# A nanobody against a plant ubiquitin-like domain

A binder at this site has two kinds of chemistry to satisfy. A target strand around Phe15 offers backbone hydrogen bonds, while the neighboring helix mixes polar Gln29 and Lys30 with hydrophobic Val33 and Leu34. The target is a ubiquitin-like domain-containing protein from land plants (Embryophyta). All structures and binding outcomes here are computed, not measured.

Target sequence: MAMYIRVKRDKATYFIQCDPTEKVLEIKQKLHVLIDKPVNDQRLFLMPNGEVLDDSKSLADQKVENDAVVALTLRKG

Starting nanobody: QVQLQESGGGLVQAGGSLRLSCAVSGSIPSPALMGWYRQAPGKQREFVASITRGGDTLYRDSVKGRFTISRDNAKNTVYLQMNSLKPEDTAVYYCNAVFLKRGGEITLLQYWGQGTQVTVSS

The two are predicted to dock like this:
Amino acid sequence: MAMYIRVKRDKATYFIQCDPTEKVLEIKQKLHVLIDKPVNDQRLFLMPNGEVLDDSKSLADQKVENDAVVALTLRKG
Amino acid sequence: QVQLQESGGGLVQAGGSLRLSCAVSGSIPSPALMGWYRQAPGKQREFVASITRGGDTLYRDSVKGRFTISRDNAKNTVYLQMNSLKPEDTAVYYCNAVFLKRGGEITLLQYWGQGTQVTVSS
Repeated sequence: MAMYIRVKRDKATYFIQCDPTEKVLEIKQKLHVLIDKPVNDQRLFLMPNGEVLDDSKSLADQKVENDAVVALTLRKG
Repeated sequence: QVQLQESGGGLVQAGGSLRLSCAVSGSIPSPALMGWYRQAPGKQREFVASITRGGDTLYRDSVKGRFTISRDNAKNTVYLQMNSLKPEDTAVYYCNAVFLKRGGEITLLQYWGQGTQVTVSS
């Protein structure tokens, strides 16, 4: 079933079409092509509470729902 | 209109090999990300492999070392070389393509193929 999430970095918002059964690692691979940062440099947080999303678990397993807001930060290189 | 067409599926004995292909047609630029998913009867569709336009790959752990994803950007085609096939690889394999839509806000859109059956007999 198709869904989307809003990934926010600074003032930018990216709308990512995805499926609830996708793992967070797959979402990071989509973001990789958008922001040119490899998956290992990315951290994703489910807003508003700021829980860190685990790469190995699906969006559904971590209660990420359609139209969710996910904050993106980068590891300092 | 974007269409994805898979080919190369079939019946093979365990230990054998198959090569899947998926061509993207339509009047659009090269996909930012292409990949393969699979769905066995009674199971959810699961990720197999993906490759960026720049060649960066990601694999499901259970297929690492056996499957290789590659792409030909000039032909907008992605390939999945499947070696050392096991009965648990039996599934319908779906091609996936991800495109970047620019406008007011940036959107990543994804499109799916119709699927190709892979059956691995013991």

Nanobody numbering is sequential. Mutations are always in the nanobody, and each variant is compared with the parent, the best design so far.

## The CDR3 and CDR1 loops

The first variant has glutamate in place of CDR3's Leu109, which only grazes target Gln17. Its predicted affinity is maintained. Glu109 makes the same faint contact, suggesting little dependence on this side chain.

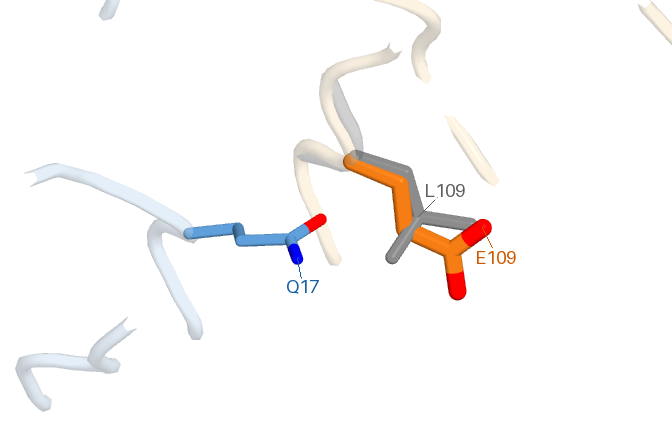
Glutamate in place of Leu109 near Gln17, with the old side chain gray, the new one orange and the target blue. Each close-up shows one of several predicted models, with close polar atoms joined by dashes; the text counts only contacts that most of the models share.

Next come threonine in place of Ser30 and arginine in place of Lys101, neither of which steadily contacts the target. The pair is predicted to be affinity-neutral. These conservative replacements also make no lasting contact.

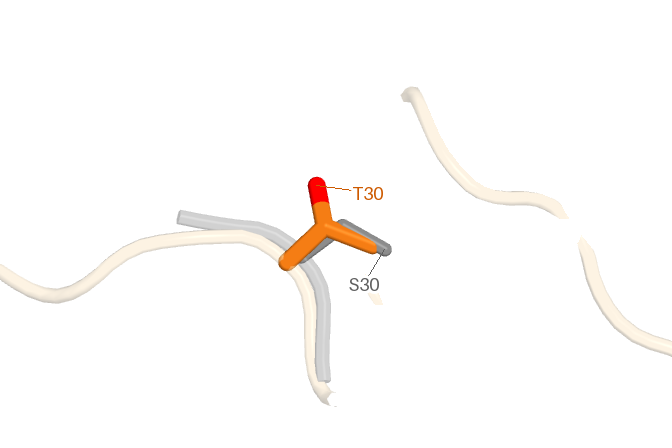
Threonine in place of Ser30, with no target residue close enough to draw.

Consider phenylalanine in place of CDR1's Leu33, which packs against target Gln29, Lys30 and Val33. Predicted affinity is sharply lowered. No reliable bound arrangement emerges, perhaps because a rigid ring cannot fit where leucine meets the helix.

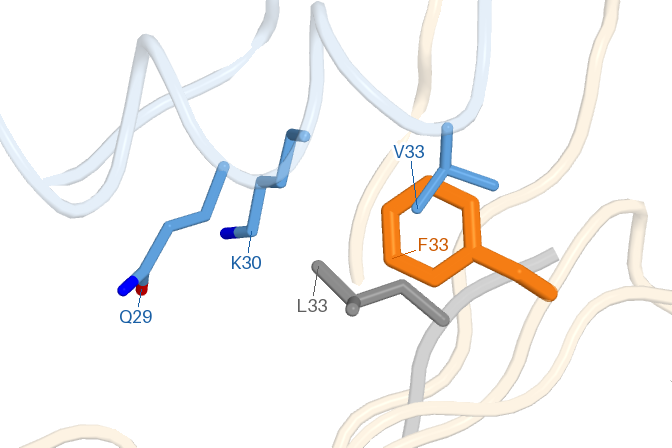
Phenylalanine in place of Leu33, with target Gln29, Lys30 and Val33.

Another variant has tryptophan in place of Ile106, which touches target Tyr14 and Leu34 and pairs its backbone with Phe15. Predicted affinity is neither gained nor lost. Tryptophan keeps all these contacts, so there appears to be room for bulk but no reward for it.

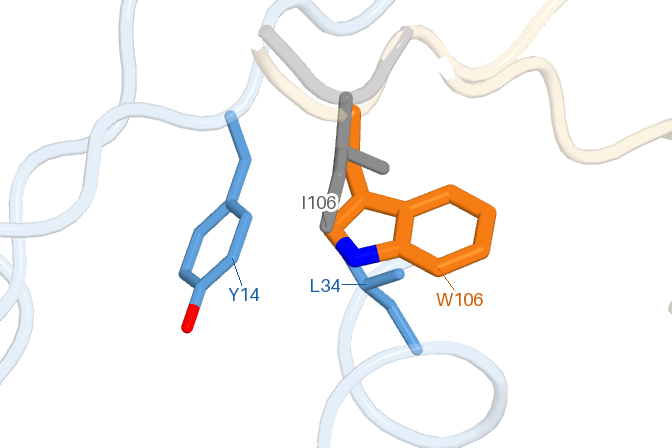
Tryptophan in place of Ile106, with target Tyr14 and Leu34.

Isoleucine in place of Leu108 comes with arginine in place of Gln110. Leu108 pairs its backbone with target Phe15 and Gln17 and packs on Ile16 and Lys30, while Gln110 hydrogen-bonds to target Gln17 and Lys30. In predicted binding, this is a large step backward, and the complex cannot be modelled confidently. Isoleucine's branching near the backbone may fit badly, or arginine may repel target Lys30; the effects cannot be separated.

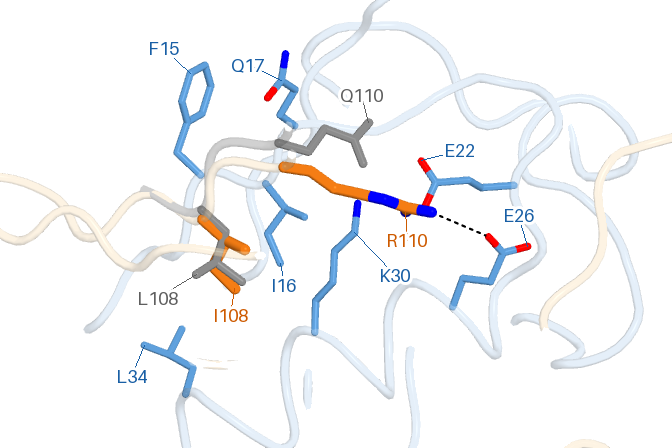
Isoleucine in place of Leu108 and arginine in place of Gln110, with target residues including Phe15, Ile16, Gln17 and Lys30.

## The helix face and strand edge

Valine in place of Ala32 alters a CDR1 residue resting on target Val33. Predicted affinity increases, and this variant becomes the parent. Val32 keeps the same partner, and its two extra carbons probably make a fuller hydrophobic contact.

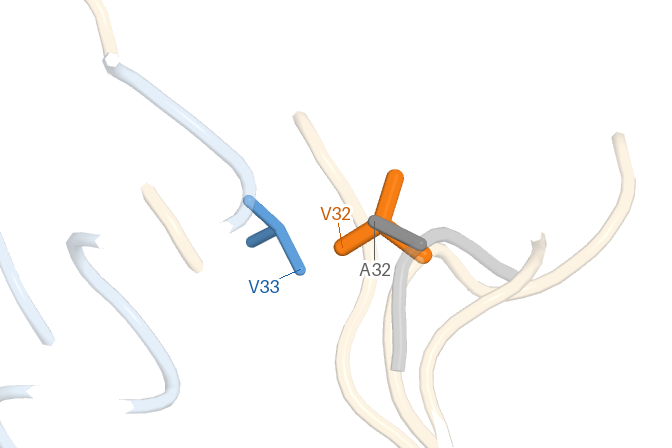
Valine in place of Ala32, with target Val33.

In CDR2, valine in place of Leu58 shortens a side chain that packs on target Leu25 and Gln29. The mutation is modelled as affinity-neutral and is not kept. Val58 only brushes Gln29. Nearby contacts shift, and nanobody Tyr37 loses its hydrogen bond to target Glu26, so neither that bond nor leucine's reach seems essential.

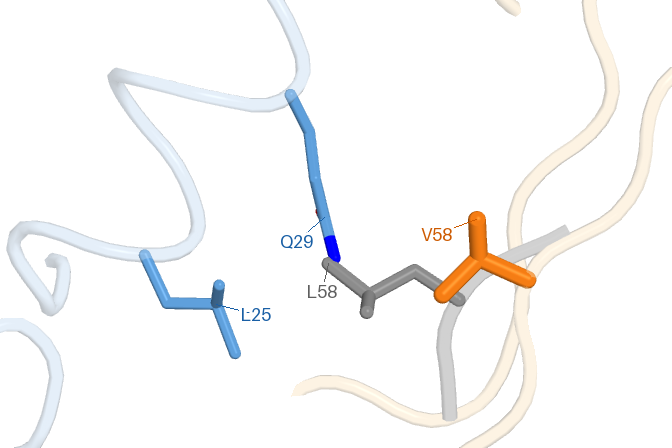
Valine in place of Leu58, with target Leu25 and Gln29.

Now take alanine in place of Val32, giving up bulk against target Val33, together with aspartate in place of Leu108, which pairs with the target strand and packs on Ile16, Lys30 and Leu34. Predicted affinity is greatly lowered, with no dependable binding geometry. The starting design docks with Ala32, so suspicion falls mainly on placing a charge in largely hydrophobic surroundings, though aspartate is not tested alone.

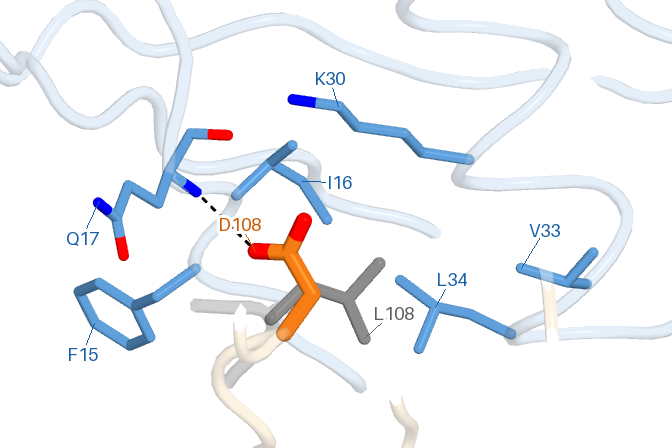
Aspartate in place of Leu108, with target Phe15, Ile16, Gln17, Lys30, Val33 and Leu34.

The next variant combines phenylalanine in place of Asp56, which lies against target His32, with phenylalanine in place of Leu108, between the target's strand and helix. Much predicted affinity is lost. Yet Phe108 keeps leucine's contacts, and Phe56 touches His32 and adds a backbone hydrogen bond to target Gln29. The contacts do not explain the loss, and either ring could be responsible.

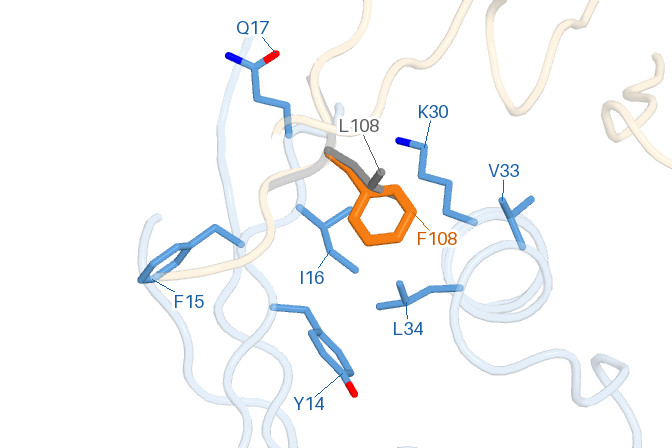
Phenylalanine in place of Leu108, with target residues including Ile16, Lys30 and Leu34.

Threonine in place of Asp56, beside target His32, is paired with isoleucine in place of Thr107, which packs on target Phe15. Predicted binding improves over the parent, and both mutations are carried forward. Thr56 retains His32 and makes the backbone bond to target Gln29, while Ile107 stays on Phe15. Shedding a charge or offering that ring a more hydrophobic partner could help, but neither mutation can be credited alone.

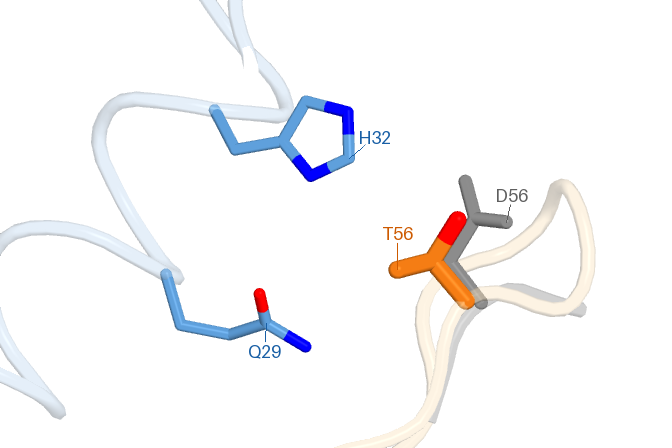
Threonine in place of Asp56, with target Gln29 and His32.

## CDR1 and CDR2 around the helix

Threonine in place of Pro29 changes a CDR1 residue with no persistent target contact. Modelled affinity holds level, and the parent stays. Thr29 also makes no steady contact, and the loop apparently does not need proline's rigidity.

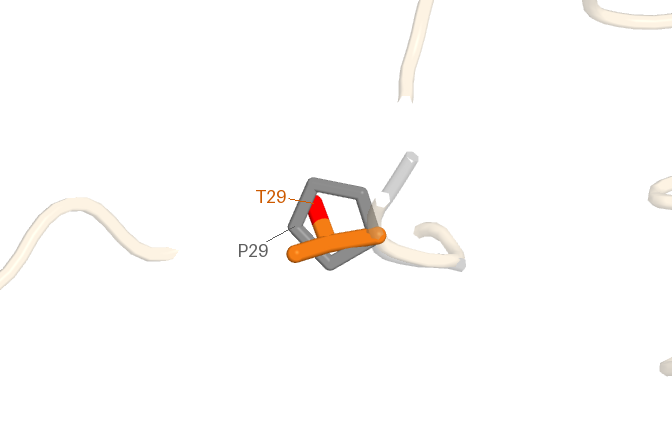
Threonine in place of Pro29, with no target residue near enough to show.

Phenylalanine in place of Leu58 revisits the contact with target Leu25 and Gln29. It is predicted to be affinity-enhancing and joins the parent. Phe58 packs on target Gln29 and His32, taking over the His32 contact from nanobody Thr56, while framework Phe47 gains contact with Gln29. A flat ring plausibly covers these planar polar groups better than leucine or valine.

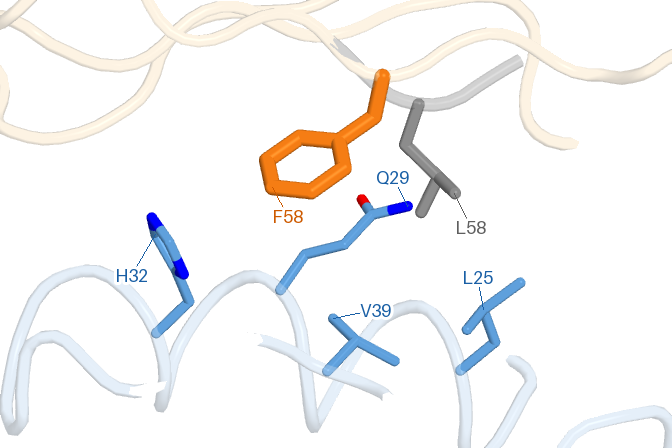
Phenylalanine in place of Leu58, with target Leu25, Gln29, His32 and Val39.

Consider proline in place of Val32, on target Val33, with valine in place of Thr56, now only skimming target His32. Relative to the parent, predicted affinity is lowered. Both replacements keep their predecessors' contacts, so these do not explain the drop. Proline may constrain CDR1 unfavorably, or threonine's hydroxyl may be missed.

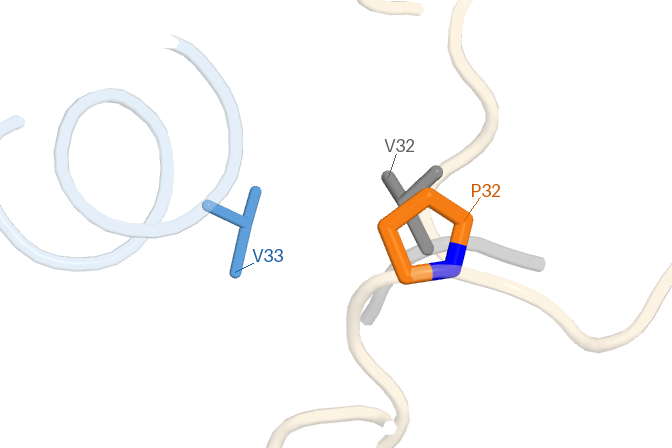
Proline in place of Val32, with target Val33.

With tryptophan in place of Val32, that same partner of target Val33 is changed alone. Predicted affinity is lost. Trp32 spreads across target Lys30, Val33 and Leu34, but nanobody Leu33 loses its packing on Lys30 and Val33, and nanobody Ser50 loses its hydrogen bond to target Gln29. The large ring seems to gain contacts at its neighbors' expense.

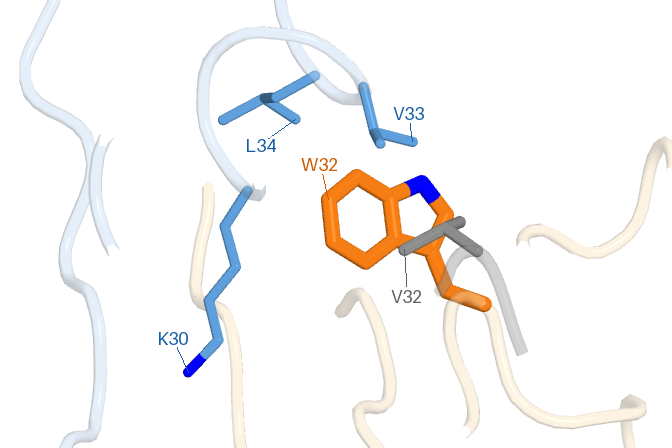
Tryptophan in place of Val32, with target Lys30, Val33 and Leu34.

## CDR3 near target Gln17

Isoleucine in place of Leu109 reshapes a side chain that now packs on target Tyr4. In predicted binding, it is neither a gain nor a loss, and leucine stays. Ile109 only lightly touches target Tyr4 and Gln17. As with glutamate, the position appears peripheral.

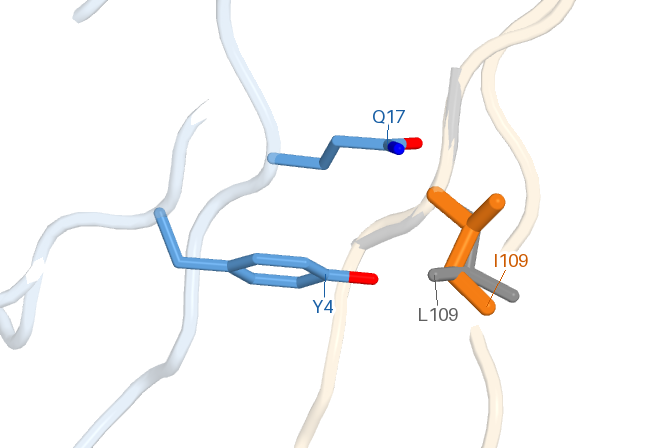
Isoleucine in place of Leu109, with target Tyr4 and Gln17.

Leucine in place of Gln110 changes a residue that hydrogen-bonds to target Glu22 and Lys30 and makes a backbone bond to Gln17. The variant's predicted affinity decreases. Leu110 keeps the backbone bond and packs on target Gln17 and Cys18, but loses the other two bonds. Glutamine's amide, both donor and acceptor, probably suits those oppositely charged partners better.

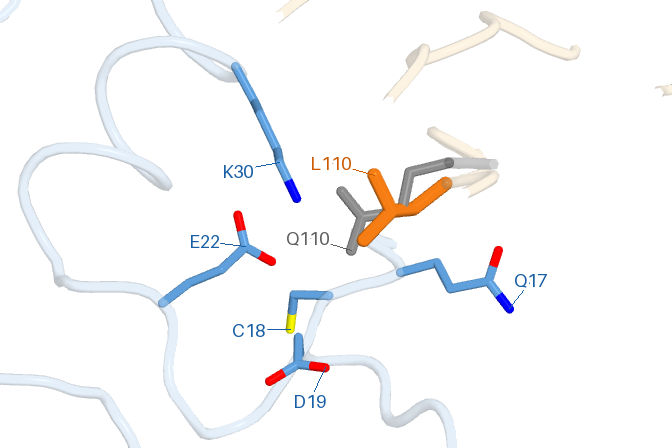
Leucine in place of Gln110, with target Gln17, Cys18, Asp19, Glu22 and Lys30.

## The interface as a whole

The best design carries Val32, Thr56, Phe58 and Ile107. Its interface is modelled with confidence, and its predicted binding is far better than the starting nanobody's.

Final nanobody: QVQLQESGGGLVQAGGSLRLSCAVSGSIPSPVLMGWYRQAPGKQREFVASITRGGTTFYRDSVKGRFTISRDNAKNTVYLQMNSLKPEDTAVYYCNAVFLKRGGEIILLQYWGQGTQVTVSS

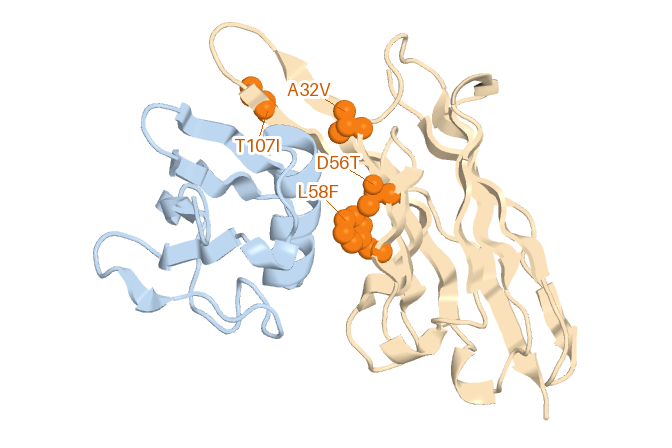
The final complex, target pale blue and nanobody pale orange, with side chains that differ from the start as orange spheres.

Along the target strand, the predictions favor keeping the backbone pairing of nanobody residues 106, 108 and 110, with glutamine at 110 for target Glu22 and Lys30. They also favor leucine at 108: every variant replacing it fares far worse, although each carries a second mutation. Nanobody positions 29, 30, 101, 106 and 109 tolerate the replacements tried.

Against the helix, the predictions favor mid-sized aliphatic side chains at nanobody positions 32 and 33, valine and leucine respectively, and phenylalanine at 58 over target Gln29 and His32. Thr56 and Ile107 are supported only as a pair. They argue against bulky rings at 32 or 33, against trading Gln110 for a hydrophobic residue and, less certainly, against a charge at 108.